Scientist: The target is a putative zinc ribbon domain-containing protein from Methanomicrobiaceae.

Target sequence: MNEQNEELFCQSCGIRIKSSDEQGTEKDGSKSPHYCSYCYMRGEFLQADITVNEMIELSAVKANKINVMPYDEAKKLNSVVIPGLKRWRE

Starting nanobody, numbered sequentially along the chain: EVQLQASGGGLVQPGGSLRLSCAASGITFSINVVSWYRQAPGKQREVVATINSDDIIVYQDSVEGRFTISRDMAKNTVYLQMNSLKPEDTAVYFCNALRLGDRPISYWGQGTQVTVSS

Structure prediction before any mutation:
Amino acid sequence: MNEQNEELFCQSCGIRIKSSDEQGTEKDGSKSPHYCSYCYMRGEFLQADITVNEMIELSAVKANKINVMPYDEAKKLNSVVIPGLKRWRE
Amino acid sequence: EVQLQASGGGLVQPGGSLRLSCAASGITFSINVVSWYRQAPGKQREVVATINSDDIIVYQDSVEGRFTISRDMAKNTVYLQMNSLKPEDTAVYFCNALRLGDRPISYWGQGTQVTVSS
């Protein structure tokens, strides 16, 4: 059980959160259990006005830039994942 | 404890078919996104098919029309039907489940080998 097959991922953009440094923060400064630092700091979304479709694109661009996944592959995956994440479900 | 069991791999000639299964315990596929990935030796792992909780499906371009992902909720199992197999489909295939909700978690199954060779 020491090799974890379980990973946190951001409920706004879908990236993996690999360390506490990548966690966002709540208003009181505590680490967010749901969101990464690129999306959420001090209890607020950093890009509060974007649409889910814009986030699908933005997250795919980032995944490609950091060599996690090619853009087209990431965009397809994001299109079926991101709408279901906590930030984007009512 | 969540466990994913991938099975159904094997050796098949070009043009043949295989059906892979990913059976889950400890998690319900009704609230998850399930993907099939594959990895050939020396290559980066790539996603080939994904189905979400609303049964919306996406495929990698190279497999679309040949592969079909489906879900059997009663058996808590996701399938990948692979038709018209080509040598380039040779890889270890893995299933991945994303549990959405309050504590989002990604789970990986053990891989199953698919070899397409004459």
């Amino acid at each position: 059980m020491n090799e974890q097959n379980e990973e946190l991922f951001c409920q706004s953009c879908g990236i993996r959160i690999k360390s506490s440094d990548e966690q966002g923060t709540e208003k009181d400064g505590s680490k967010s259990p749901h969101y990464c630092s690129y999306c959420y700091m001090r209890g607020e979304f950093l890009q509060a006005d974007i649409t889910v479709n814009e986030m699908i694109e933005l997250s795919a661009v980032k995944a490609n830039k950091i060599n996690v996944m090619p853009y087209d592959e990431a965009k397809k995956l994001n299109s079926v994942v991101i709408p279901g994440l906590k930030r984007w479900r009512e | 404890e969540v466990q994913l069991q991938a099975s159904g791999g094997g050796l098949v000639q070009p043009g043949g078919s295989l059906r892979l299964s990913c059976a889950a315990s400890g998690i319900t596929f009704s609230i998850n996104v399930v993907s099939w990935y594959r990895q050939a030796p020396g290559k980066q792992r790539e996603v080939v098919a994904t189905i979400n909780s609303d049964d919306i499906i996406v495929y990698q371009d190279s497999v679309e029309g040949r592969f079909t992902i489906s879900r059997d909720m009663a058996k808590n199992t996701v399938y990948l039907q692979m038709n018209s197999l080509k040598p380039e489909d040779t890889a270890v295939y893995f299933c991945n489940a994303l549990r959405l909700g309050d504590r989002p978690i990604s789970y990986w199954g053990q891989g199953t080998q698919v070899t397409v060779s004459s």

Colleague: All structures and binding effects here are predictions from evaluating modelled interfaces, not measurements.

Scientist: What does Y59F do in the binder's CDR2?

Colleague: It ranks about the same as the start, which remains the current lead. Both residues hydrogen bond to target K76 through their backbone, so the tyrosine hydroxyl appears dispensable.

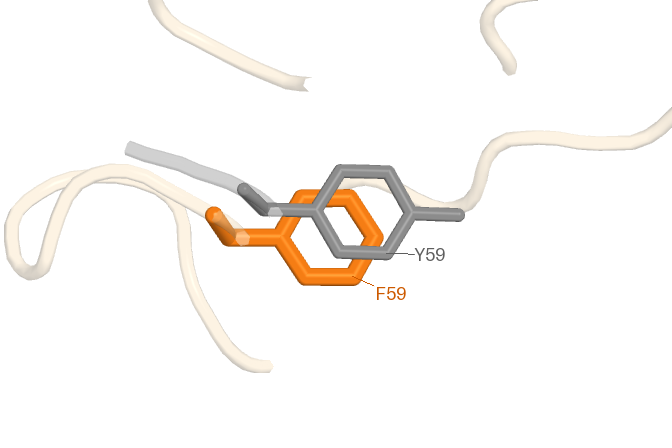
Y59F, with the old side chain gray and the new one orange; target residues, blue in these close-ups, are too distant to appear here. Only one of the repeated predictions is pictured each time, with dashes for its possible hydrogen bonds; a bond that most other predictions lack is treated as absent in the text.

Scientist: What about S53P/D102T?

Colleague: That pair is expected to hurt. Position 53 in CDR2 has no stable target contact either way. In CDR3, the backbone of D102 hydrogen bonds to target H34, which threonine only grazes. Proline could also strain CDR2, so either substitution might be responsible.

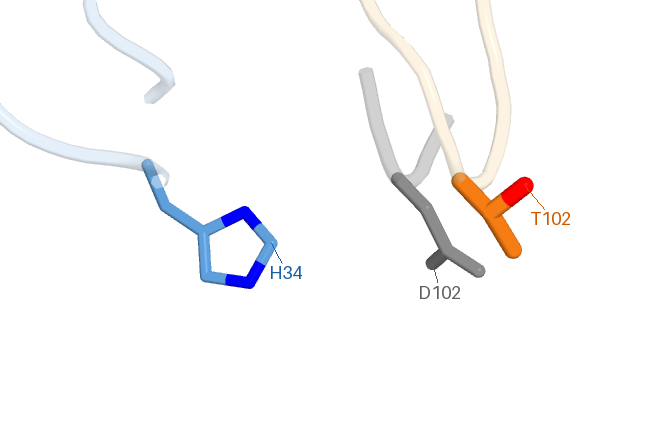
D102T beside target H34.

Scientist: And I105H/S106R, both in CDR3?

Colleague: A large predicted loss, with no reliable binding arrangement. In the current lead, I105 rests against target E6 and S106 pairs backbone to backbone with target E7. Arginine might seem suited to these acidic neighbors, but its bulk, or the change to histidine, may disrupt the close approach along this strand.

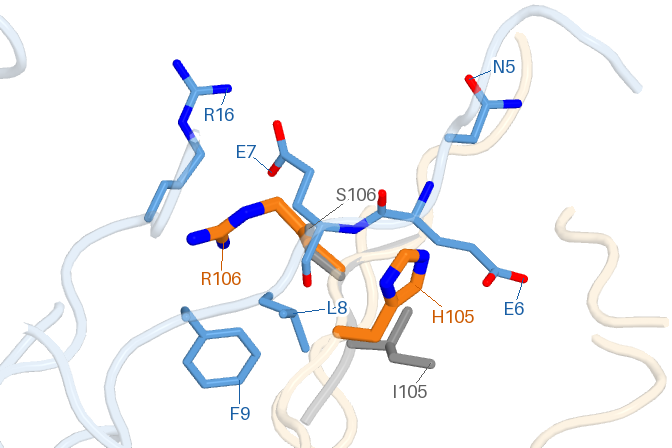
I105H/S106R overlaid on the earlier pose, near target E6, E7, L8 and F9.

Scientist: How does T50N fare?

Colleague: It is predicted to bind far more weakly, and the model cannot place it with confidence. T50 in CDR2 sits against L77 and V80 on a target helix. Asparagine replaces a compact, methyl-bearing side chain with a polar amide, probably a poor match for that hydrophobic patch.

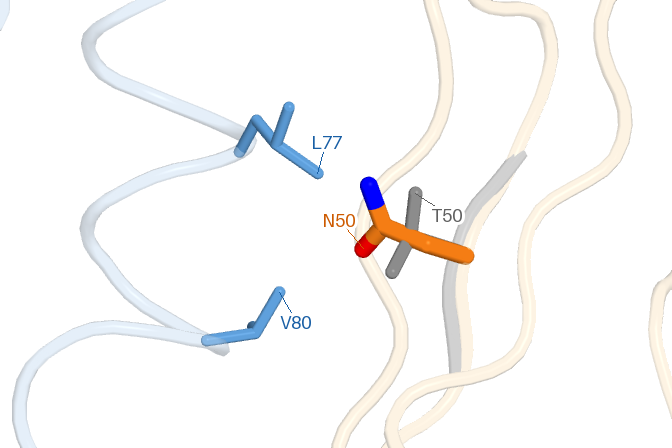
T50N overlaid on the earlier pose, with target L77 and V80.

Scientist: Suppose the step is N52Q/L98S.

Colleague: It ranks far worse, with no trustworthy pose. N52 in CDR2 touches target V80 and hydrogen bonds to its backbone, while L98 in CDR3 contacts target F9 and V81. Glutamine may overreach that bond and serine offers little hydrophobic surface, but their effects cannot be separated.

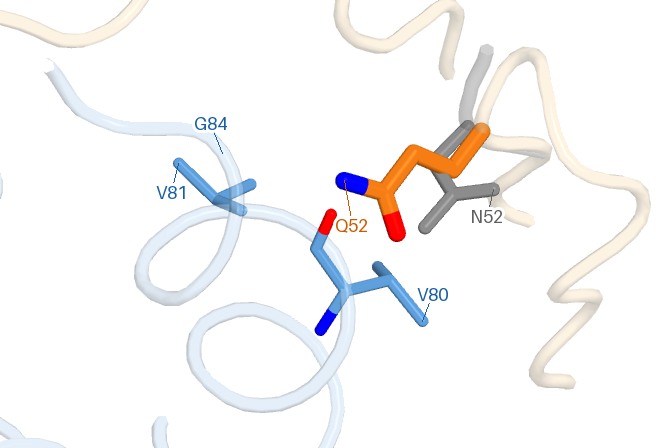
N52Q overlaid on the earlier pose, near target V80, V81 and G84.

Scientist: What happens with I56F in CDR2?

Colleague: It is expected to hurt. Isoleucine nestles against target V80, whereas phenylalanine hardly reaches it, and binder D61 ends up near the similarly charged target D72. The larger ring apparently adds no useful packing.

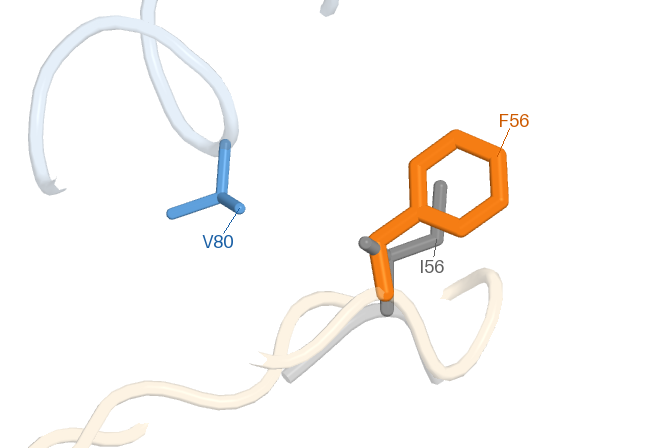
I56F next to target V80.

Scientist: How about D55G/D102G?

Colleague: A predicted gain, and it becomes the current lead. Position 55 in CDR2 stays clear of the target. G102 gives up the bond to target H34, and binder L100 loses contact with target G84, but framework W108 now touches target N5 and pairs with its backbone. Added flexibility or less negative charge near an acidic target could contribute, though neither substitution is isolated.

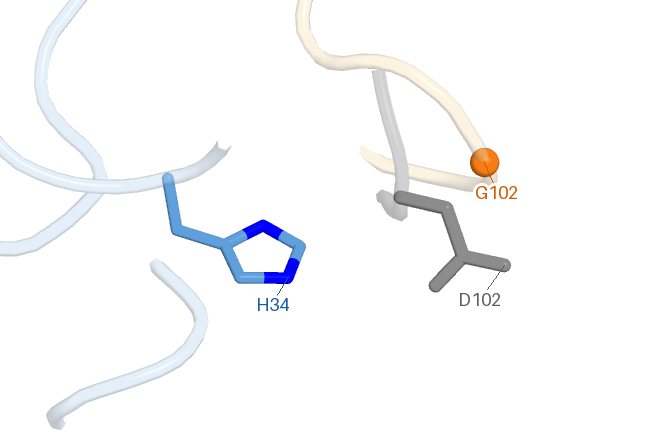
D102G with target H34.

Scientist: From there, what does L98I/P104K do?

Colleague: It ranks far worse. L98 contacts target F9 and V81, but isoleucine holds neither. P104 lies against target F9 and Q11; lysine keeps F9 and pairs with the backbone of target E7, which binder S106 releases. The binder shifts, gaining a salt bridge from R103 to target E6 but losing framework Q44's bonds to target N67 and V68. CDR3 seems to slip out of register.

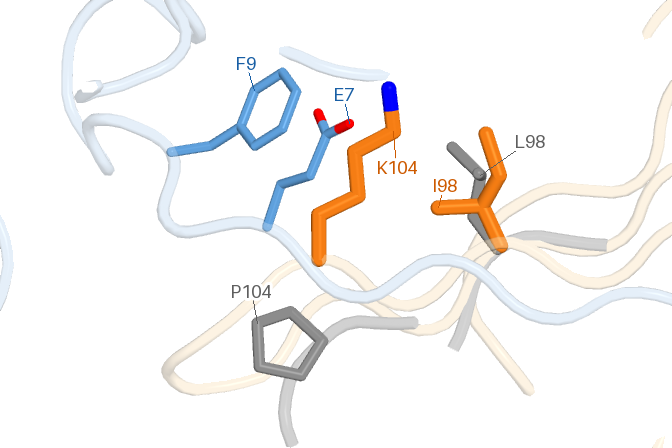
L98I/P104K near target E7 and F9, with the old binder overlaid on the new pose.

Scientist: And V58I/R99E?

Colleague: That variant is predicted to bind more weakly. Position 58 in CDR2 keeps its contacts with target K76 and V80, and position 99 in CDR3 only brushes target F9 either way. Binder L100 regains target G84, while W108 loses target N5. The added negative charge may be unfavorable, but the local contacts explain little.

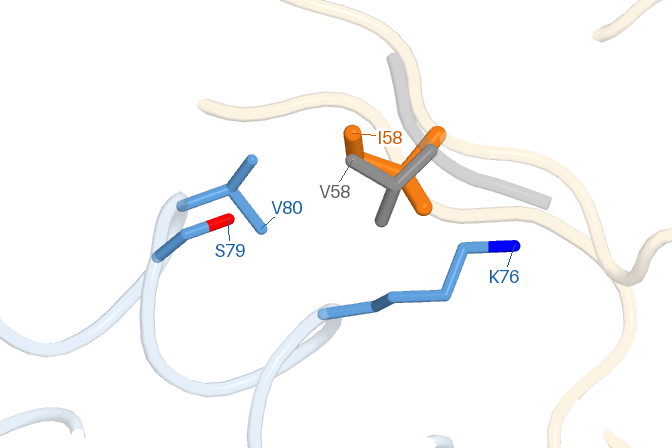
V58I among target K76, S79 and V80.

Scientist: What comes of Y59Q/L98F?

Colleague: A large predicted loss, leaving the binding arrangement uncertain. Y59 meets target K76 through its backbone, which glutamine could in principle also do. Phenylalanine may fit poorly in leucine's place against target F9 and V81. Still, each substitution tried at 98 comes with a partner, so that remains a suspicion.

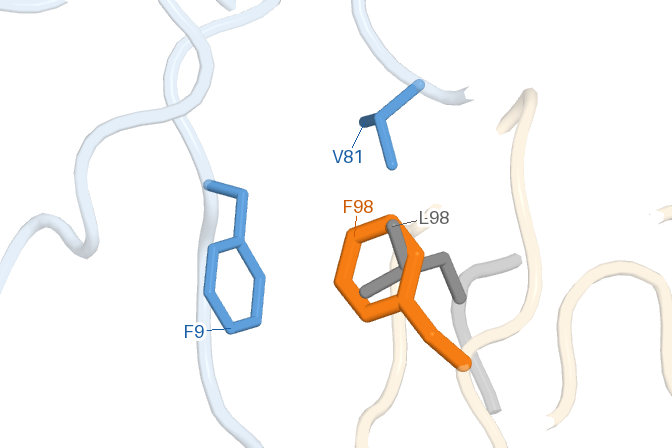
L98F with target F9 and V81.

Scientist: What about I105L/Y107N in CDR3?

Colleague: It is expected to hurt badly, and no dependable pose emerges. I105 lies against target E6 and L8, and Y107 against E6. Isoleucine and tyrosine both favor extended strands, so replacing them may loosen this segment as well as alter its packing.

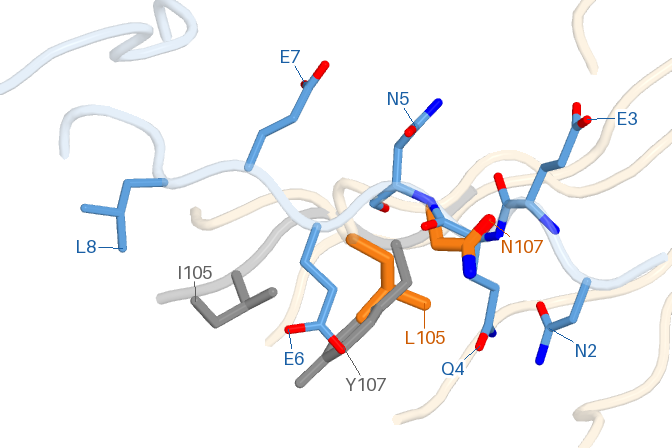
I105L/Y107N overlaid on the earlier pose, along target N2 through L8.

Scientist: And P104A alone?

Colleague: It is predicted to bind more tightly and becomes the current lead. Alanine keeps proline's contacts with target F9 and Q11 and adds a backbone hydrogen bond to F9. Proline has no backbone NH to donate, so alanine plausibly extends the strand pairing. Binder G102 also gains a bond to target Q11 and S106 gains one to E7, while L100 trades target F9 for G84.

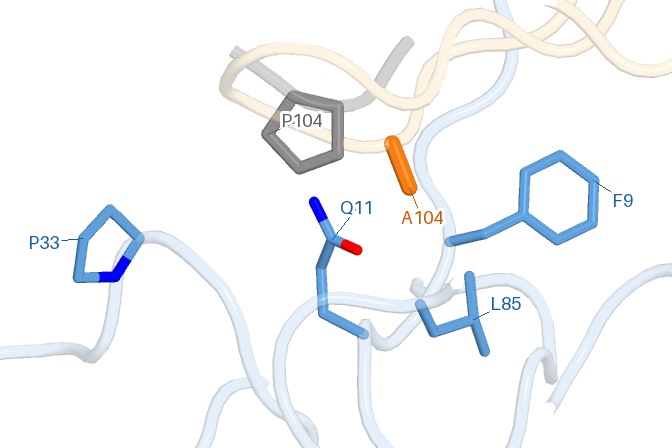
P104A near target F9, Q11, P33 and L85.

Scientist: What does L100N do in the same loop?

Colleague: It ranks far worse. Leucine rests against target G84, and its backbone bonds to target R89. Asparagine instead hydrogen bonds to the G84 backbone. Binder G102 picks up target H34, but N52 loses its bond to target V80, and I56 and L98 lose their packing against V80 and V81. The new polar contact seems a poor exchange for hydrophobic coverage.

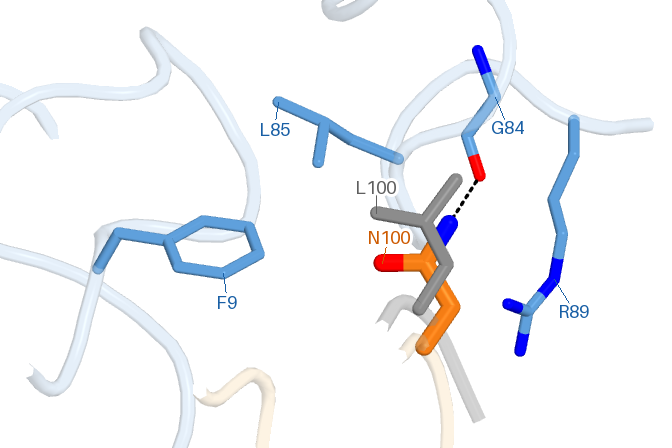
L100N near target F9, G84, L85 and R89.

Scientist: How does S106G compare?

Colleague: It ranks about level, so the current lead stays. Glycine preserves the backbone pairing with target E7 but drops serine's additional bond to E7 and its contact with target F9. Binder W108 also loses its backbone bond to target N5. The main chain appears to matter most at 106.

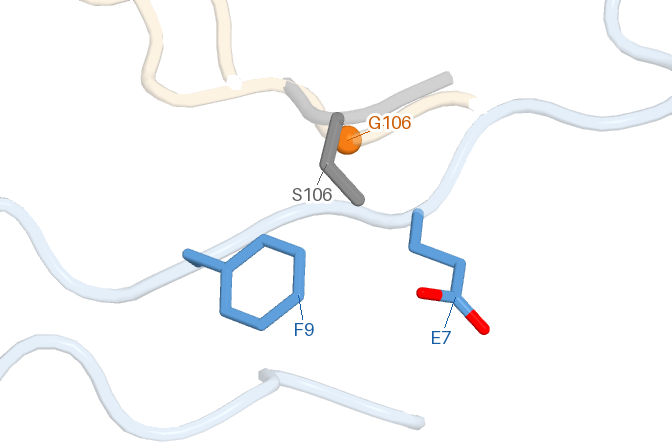
S106G beside target E7 and F9.

Scientist: What about F29D/R99A?

Colleague: This pair is expected to help and takes over as the current lead. Neither position 29 in CDR1 nor 99 in CDR3 contacts the target consistently, before or after. Binder L98 even loses target V81, and L100 loses target G84 and R89. The contacts do not explain the gain.

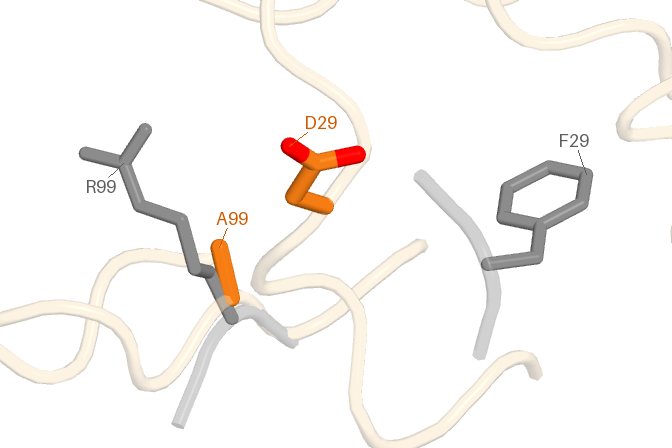
F29D/R99A, with the old binder overlaid on the new pose and no target residue near enough to draw.

Scientist: And D54A/L100N on that background?

Colleague: It is predicted to bind much more weakly. Position 54 in CDR2 makes no lasting target contact in either form. L100 now lies against target L85, and asparagine swaps that for a bond to the target's G84 backbone. Given its effect alone, L100N is the likely cause.

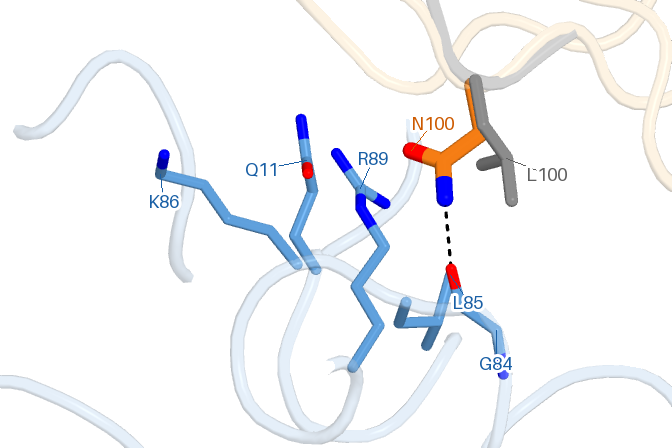
L100N near target G84, L85 and R89.

Scientist: What if the pair is L100N/R103P?

Colleague: Again a large predicted loss. N100 bonds to target G84 and R89 but gives up L85. In CDR3, R103 touches target L8, whereas proline finds no stable partner, and binder N52 loses its bond to target V80. Proline may add to the damage, but L100N could account for it.

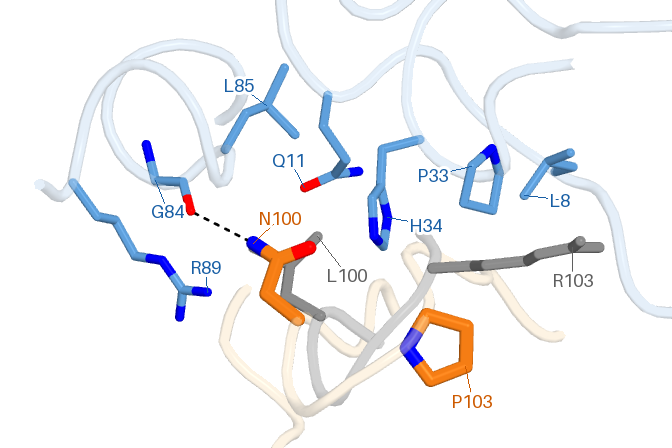
L100N/R103P near target L8, H34, G84, L85 and R89.

Scientist: How does I56Y/R103M fare?

Colleague: The ranking is essentially unchanged, and the current lead stays. By now I56 only skims target V80, as does tyrosine. Methionine keeps target L8, reaches I17, Q23, P33 and H34, and forms backbone bonds to Q11 and P33. Binder G102 and I105 gain contacts too, while Q44 loses its bond to target V68. A more extensive set of contacts does not guarantee a predicted gain.

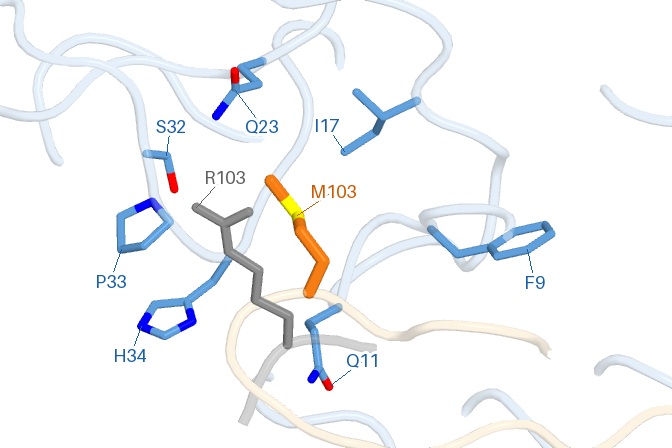
R103M near target Q11, I17, Q23, P33 and H34.

Scientist: Which design is best overall?

Colleague: The one carrying F29D/D55G/R99A/D102G/P104A. It ranks far better than the start, and its interface is predicted with confidence.

Its sequence is: EVQLQASGGGLVQPGGSLRLSCAASGITDSINVVSWYRQAPGKQREVVATINSDGIIVYQDSVEGRFTISRDMAKNTVYLQMNSLKPEDTAVYFCNALALGGRAISYWGQGTQVTVSS

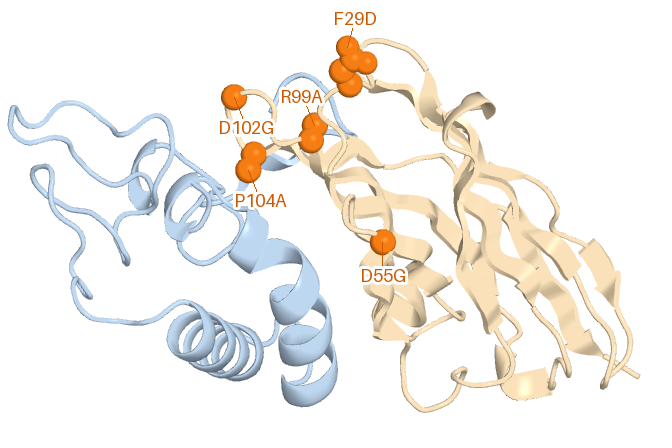
The final complex, with the target pale blue, the binder pale orange and the side chains that differ from the start as orange spheres.

Scientist: So what does this target want from a binder?

Colleague: The predictions favor holding both its early strand and its helical face. Along the strand, binder A104 and S106 pair with the backbones of target F9 and E7, while I105 and Y107 cover target E6 and W108 meets N5 and E7. Small residues suit 104 and 106, with alanine preferred to proline at 104.

On the helical face, binder T50, N52 and V58 gather around target V80, and V33 meets target V81. Compact side chains with some nonpolar surface seem suitable, along with N52's amide to bond the target backbone. Binder D61 supplies a salt bridge to target K76, while Q44, V47 and Y59 add hydrogen bonds. Position 100 favors hydrophobic leucine beside target L85.

The clearest things to avoid are asparagine at 50 or 100. Replacing L98 or I105, or putting a bulky residue at 106, also looks risky, though that evidence comes only from paired substitutions. The predictions favor preserving hydrophobic packing and strand register over simply adding contacts.